# Side-chain swaps in a minibinder against a BrnT family toxin

The target was a BrnT family toxin.

Target sequence: MIKLIIKRIIWLEEFIEKIYLKHNVKQKEVYEILFGNTLYRFVEKGHRKNENIFVGLGKTPNERYLIVFFVYKKDGSVLVISARDMTKKEKKHYDNEK

Starting minibinder: SPSEEEFRYFMSAVEKALKKYGVDPDLFKRIARERGLLLSKGNIPSLEEFTALLRELVEKSSSPDAGNAYDEILIHYVNLVH

The predicted pose of the binder on its target:
Amino acid sequence: MIKLIIKRIIWLEEFIEKIYLKHNVKQKEVYEILFGNTLYRFVEKGHRKNENIFVGLGKTPNERYLIVFFVYKKDGSVLVISARDMTKKEKKHYDNEK
Amino acid sequence: SPSEEEFRYFMSAVEKALKKYGVDPDLFKRIARERGLLLSKGNIPSLEEFTALLRELVEKSSSPDAGNAYDEILIHYVNLVH
Repeated sequence: MIKLIIKRIIWLEEFIEKIYLKHNVKQKEVYEILFGNTLYRFVEKGHRKNENIFVGLGKTPNERYLIVFFVYKKDGSVLVISARDMTKKEKKHYDNEK
Repeated sequence: SPSEEEFRYFMSAVEKALKKYGVDPDLFKRIARERGLLLSKGNIPSLEEFTALLRELVEKSSSPDAGNAYDEILIHYVNLVH
């Protein structure tokens, strides 16, 4: 099981609006996922050593199932790439793992 | 799959990010060609393929801001395919 220590979230402001408009996901919900009981999965290497791409799967307190895409930086910062609702397949996988 | 409009916006966003951070768009095109990655509406590289292209771009670019271009372009890619 992957464990990440997340110290803060870095936002590119242009993409805050895109995530909200495209996926109806608010910054608050991303915080709820990333600082909650999150299932992390490695996705791909980043452009720097020790800065890799992950997904975080979790539920908000309101029972919304979200998947968050992010770059994990070596200082514990997270650059959020995107966030959206889980598909039915992703929900099933998440529920089976938790 | 993306619409024609979504793909055109994506390619425009890539070019804008490269120029914004001082990365030569022709270098991006050359690396894509050498890797056999034909970017079109019907042929979007996988995340693995696209990140490998971007990593090489950062390695070969003389711009100190190439990593910022990588980050911005990656966000556009994820929004295109997810």

All structures and binding changes here came from a computational model of the interface, and none was measured.

## Helix 3 and the target's E44 strand

Per the model, T51V in the binder's helix 3 probably impaired recognition of the target. Neither this design nor the starting one had a reliable pose, so contacts could not explain the loss of rank. The starting sequence remained the template, the best design so far and the base for each new swap.

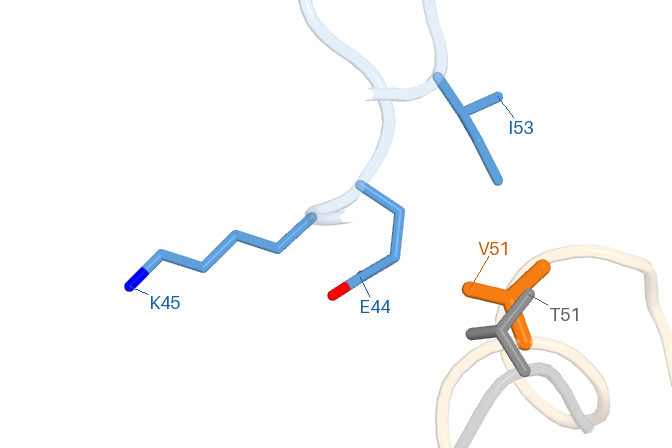
Binder swap T51V near target E44, K45 and I53, with the old side chain gray, the new one orange and target residues blue. Each close-up shows one of several predicted models, with close polar atoms joined by dashes; a bond that most other predictions lack is treated as absent in the text.

Also within helix 3, E48Y increased the binder's predicted affinity. A credible pose emerged, with the new tyrosine lying against target E44. Replacing a negative charge with a neutral ring may have eased repulsion from that glutamate while adding packing surface. This design became the template.

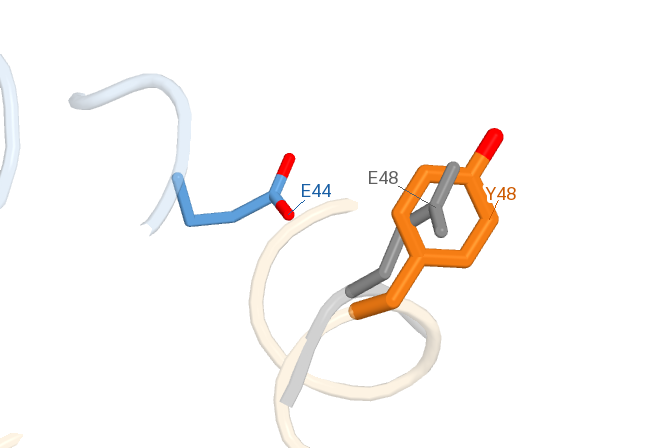
Binder swap E48Y beside target E44.

## Helix 4 and the binder's tail

G67S in helix 4 left the design a weaker binder in the prediction. The glycine had only grazed H47 in a target loop, and with serine the pose became uncertain. Even a small side chain may have been awkward there, or the backbone may have needed glycine's flexibility.

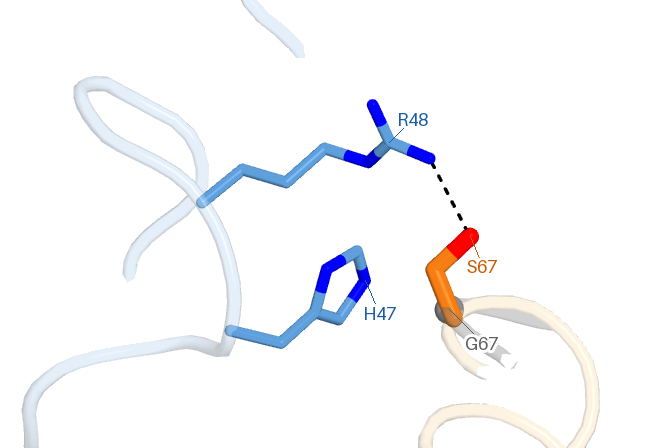
Binder swap G67S near target H47 and R48.

Following N68D, one position along, the target was expected to be bound far worse than by the template. The asparagine had no consistent partner on the target, and the aspartate design could not be placed reliably. The added negative charge was evidently unwelcome, but the contacts did not show why.

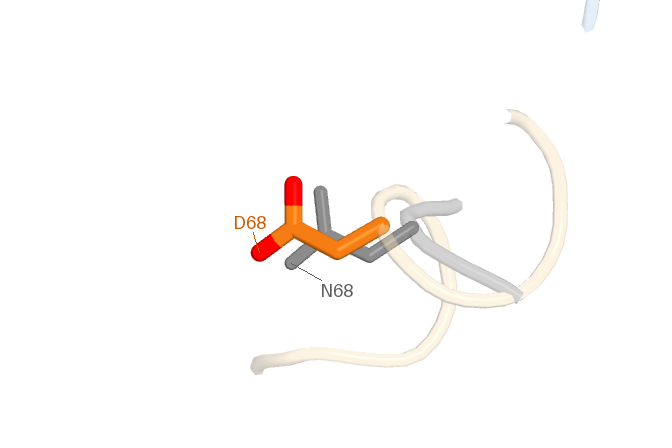
Binder swap N68D, with no target residue close enough to be drawn.

The computed verdict on H82F, at the binder's C-terminus, was sharply reduced binding. The histidine had rested on target F69 and shared a backbone hydrogen bond with target K22. Phenylalanine kept an aromatic ring but yielded no dependable pose, suggesting that histidine's smaller size or polar nitrogens mattered.

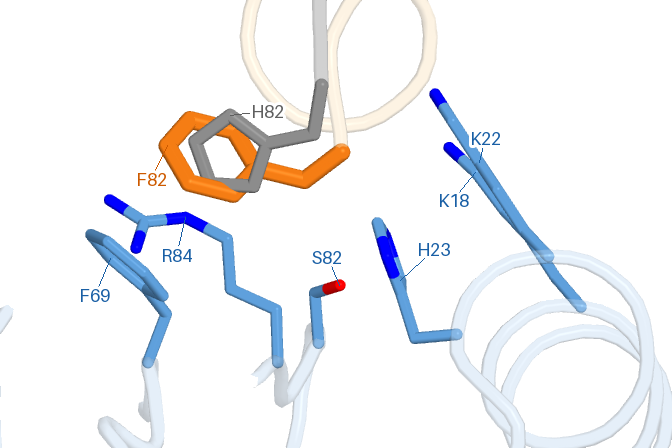
Binder swap H82F among target K18, K22, H23, F69, S82 and R84.

## The target's E44–G46 stretch

According to the model, R55W in helix 3 probably did severe harm to recognition. The arginine had formed a salt bridge with target E44, hydrogen-bonded to the backbone of target K45, and lain along K45 and G46. Tryptophan lacked the charge and flexible reach for that arrangement, which may explain why no convincing pose remained.

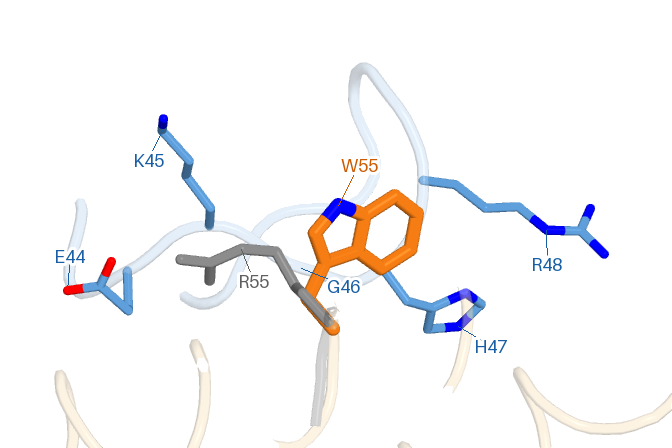
Binder swap R55W, laid onto the earlier design's pose, with target E44, K45, G46, H47 and R48.

A helical turn away, T51A greatly decreased the predicted affinity. In the template, the threonine sat against target E44, whereas the alanine design had no settled pose. Since the similarly sized valine had also lost ground, threonine's combination of compact shape and a hydroxyl seemed to suit this polar spot.

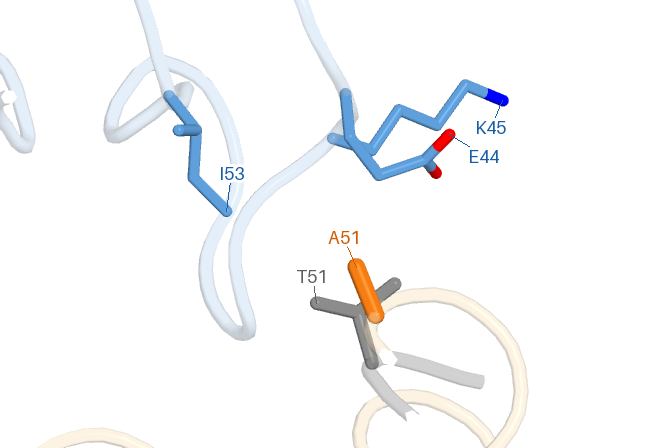
Binder swap T51A near target E44, K45 and I53.

## The target's F69 and its E14–K22 helix

H82Y left the binder weaker by the model's estimate, though the drop was less severe than with phenylalanine. Histidine's contacts with target F69 and K22 again gave way to an uncertain pose. Tyrosine's hydroxyl may have restored some useful polarity, but neither larger ring matched histidine.

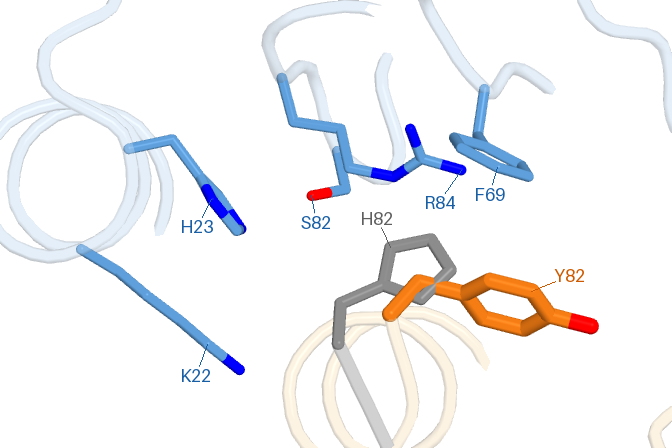
Binder swap H82Y among target K22, H23, F69, S82 and R84.

With H76Y in helix 4, the target was predicted to be bound much less well than by the template. The histidine had leaned on target F15, and tyrosine gave no trustworthy pose. A larger rigid ring may have fitted poorly there, with no positive charge to offer nearby target E14.

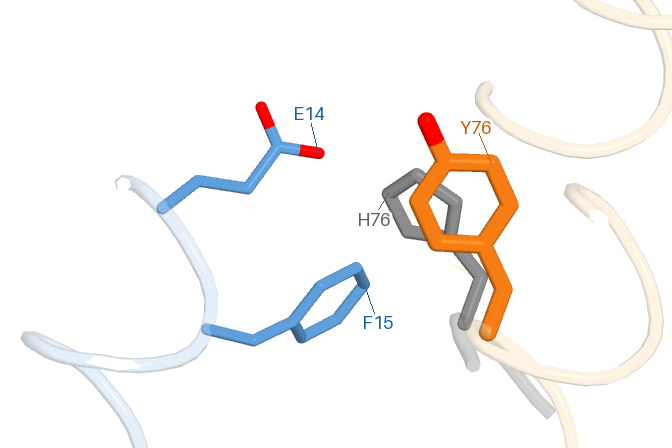
Binder swap H76Y beside target E14 and F15.

## Charged positions on helices 3 and 4

The model's verdict on R55Q was a large reduction in binding. Glutamine could still donate hydrogen bonds, but it was shorter than arginine and could not form the salt bridge to target E44. The pose became unreliable, as with tryptophan, pointing to a need for arginine's charge or reach in this template.

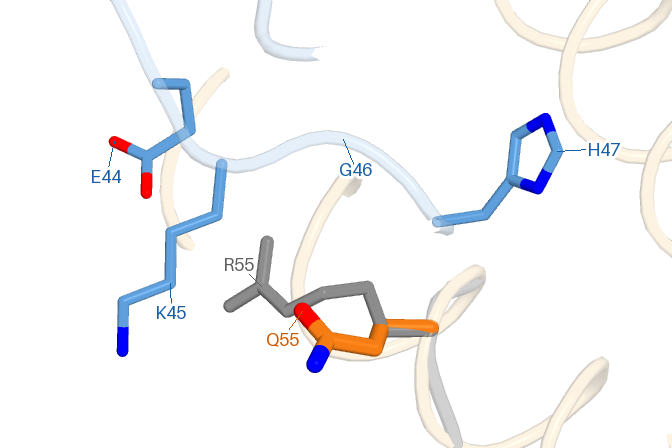
Binder swap R55Q, laid onto the earlier design's pose, with target E44, K45, G46 and H47.

Per the model, E72Q in helix 4 probably impaired recognition badly. The glutamate had touched target L12 and sat close to the like charge of target E14. Neutralizing it might have relieved repulsion, yet the design had no clear pose. The contacts did not account for this result.

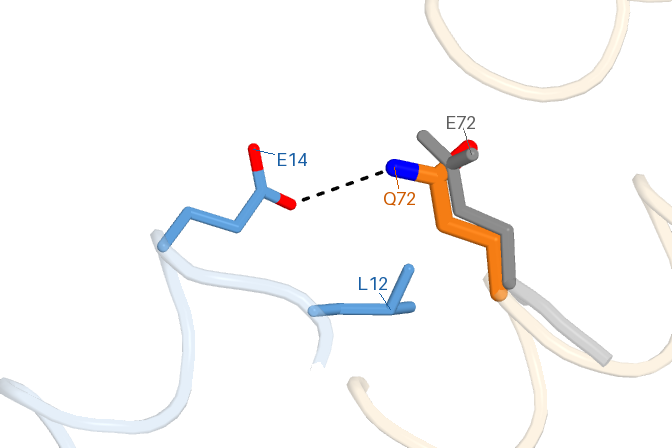
Binder swap E72Q near target L12 and E14.

## Helix 4 along the target's sheet and H47 loop

Within helix 4, I75M cut the computed affinity steeply. The isoleucine had nestled into a hydrophobic patch of target L12, F15, L79 and I81. Methionine was also nonpolar but gave no reliable pose, so the patch probably preferred a compact, branched side chain to a long, flexible one.

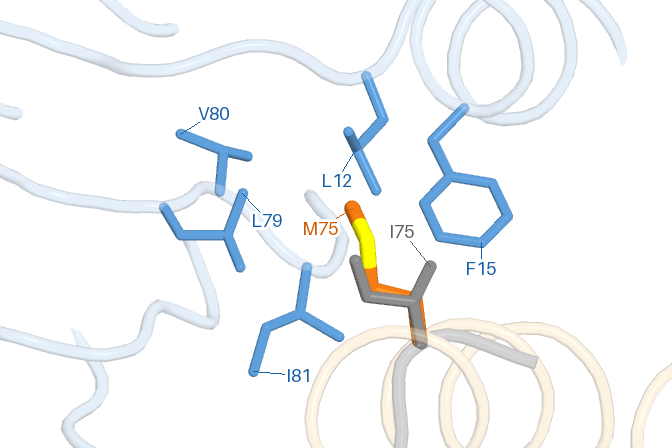
Binder swap I75M with target L12, F15, L79, V80 and I81.

Next door, L74V left the design a much weaker predicted binder. The leucine had reached I53 and I81 on the target's strands, while the valine design's placement was uncertain. Valine, shorter by a carbon and less suited to helices, may have fallen short of that surface or unsettled helix 4.

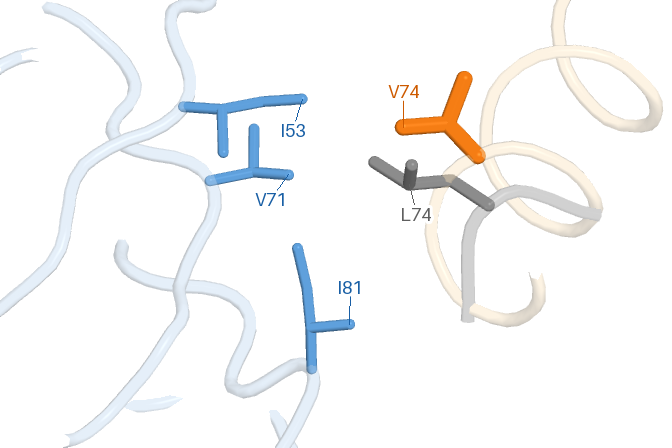
Binder swap L74V near target I53, V71 and I81.

After G67Y, the model expected the target to be bound far worse than by the template. Glycine's faint contact with target H47 was replaced by no dependable pose at all. Serine had cost something and tyrosine cost more, consistent with little room for a side chain at this position.

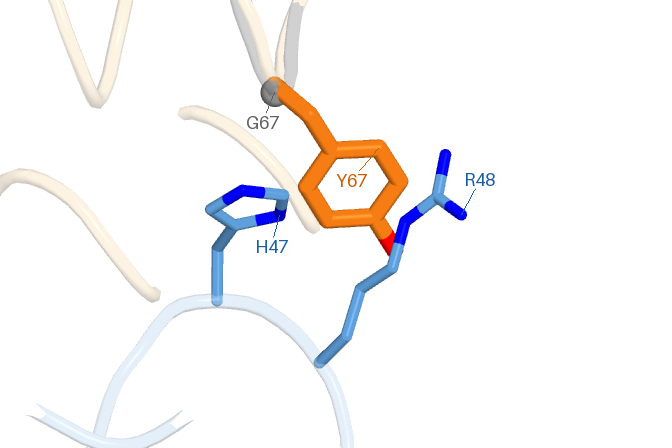
Binder swap G67Y, laid onto the earlier design's pose, with target H47 and R48.

The predicted verdict on N79A, late in helix 4, was greatly improved binding. Alanine kept asparagine's packing against target F15, but the pose shifted and this position's backbone hydrogen bond moved from target K22 to K18. A small, nonpolar, helix-favoring residue plausibly let the helix seat better against the phenylalanine.

The shift reached well beyond the swap. In helix 1, binder E6 gained packing and a salt bridge with target K22, and binder Y9 gained a hydrogen bond to target E14. In helix 3, binder Y48 left target E44, and binder R55 lost its packing and backbone hydrogen bond with target K45. This design, carrying E48Y and N79A, became the template.

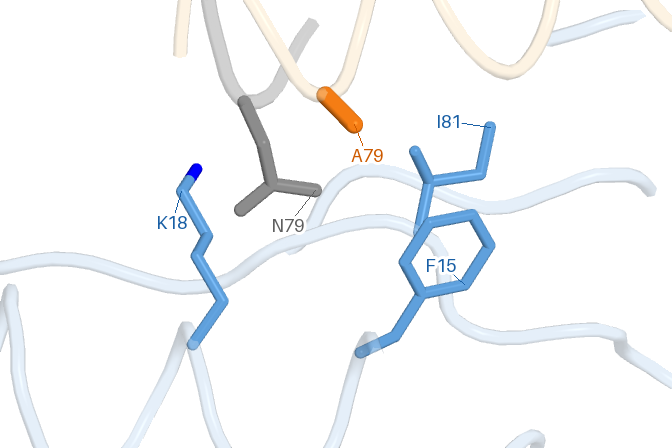
Binder swap N79A near target F15, K18 and I81.

## Around the target's E44 and E14

In the model, T51H probably weakened recognition a great deal. Threonine had still been resting against target E44 in the shifted pose, and histidine produced no credible placement. With valine, alanine and now a bulkier ring all losing, the position appeared to want both threonine's size and its hydroxyl.

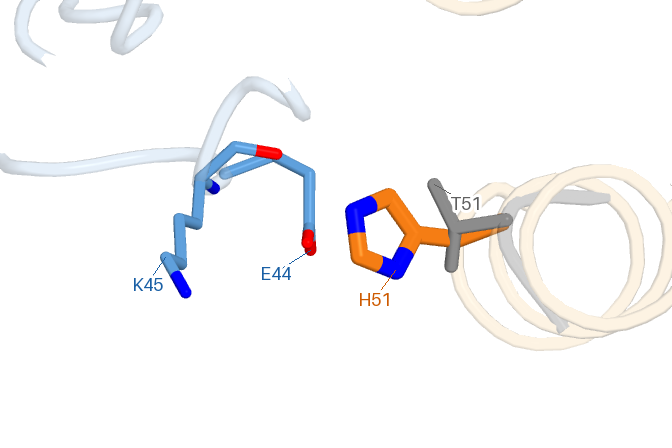
Binder swap T51H, laid onto the earlier design's pose, with target E44 and K45.

Within helix 4, H76R raised the predicted affinity. In this template the histidine only brushed target E14, whereas arginine formed a salt bridge with it. Length and positive charge likely supplied what tyrosine could not, although tyrosine had been tried before the pose shifted. The swap was carried into the template.

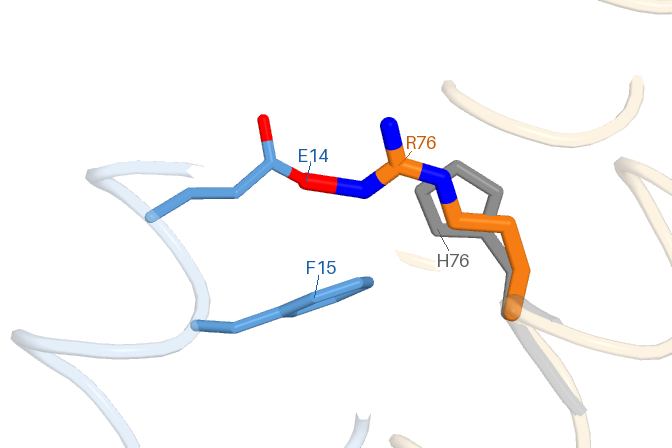
Binder swap H76R beside target E14 and F15.

L47V in helix 3 left the binder far weaker in the prediction. Leucine had packed against target E44, but the shorter valine scarcely reached it. Binder D71 also lost its packing against target E51, suggesting that the shortening loosened the fit beyond the swapped position.

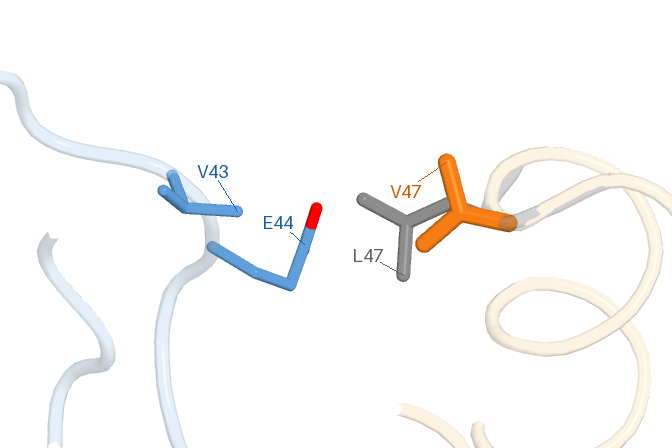
Binder swap L47V near target V43 and E44.

## What the target wanted from a binder

The best design combined E48Y, H76R and N79A. It had a confidently modelled interface and was predicted to bind far better than the start.

Final minibinder: SPSEEEFRYFMSAVEKALKKYGVDPDLFKRIARERGLLLSKGNIPSLYEFTALLRELVEKSSSPDAGNAYDEILIRYVALVH

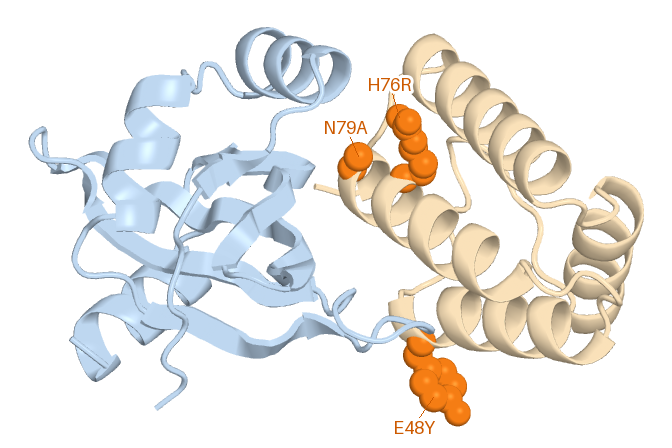
The whole final complex, with the target pale blue, the binder pale orange and side chains that differ from the start shown as orange spheres.

The predictions favored a hydrophobic core on helix 4. Binder L74 met target I53, binder I75 met target F15, V71 and I81, and binder V78 met target F69 and I81. Leucine's reach at 74 and isoleucine's shape at 75 were preferred, along with a small alanine at 79 against target F15.

Around that core, the model favored complementary polar groups. Binder R76 and Y9 engaged target E14, and binder E6 paired with target K22. At the target's G46–R48 loop, binder V58 and Y70 supplied packing, binder N68 hydrogen-bonded to R48, and binder D71 added a salt bridge to R48 and hydrogen bonds to the loop's backbone. Of these positions, only 68 and 76 were varied. The tail did best with histidine at 82, which packed against target F69 and hydrogen-bonded to target R84 and the backbone of target H23 and S82.

Facing target E44, the predictions favored leucine at binder position 47 and threonine at 51. Tyrosine at 48 and arginine at 55 were preferred in the earlier pose, though neither had a steady target contact in the final one.

The changes to avoid, by these predictions, were adding a side chain at binder position 67, putting larger rings at 76 or 82, shortening the leucines at 47 or 74, adding negative charge at 68 and removing it at 72. Even conservative swaps such as I75M and L74V carried a large predicted cost, so this surface appeared to select for shape as well as chemical class.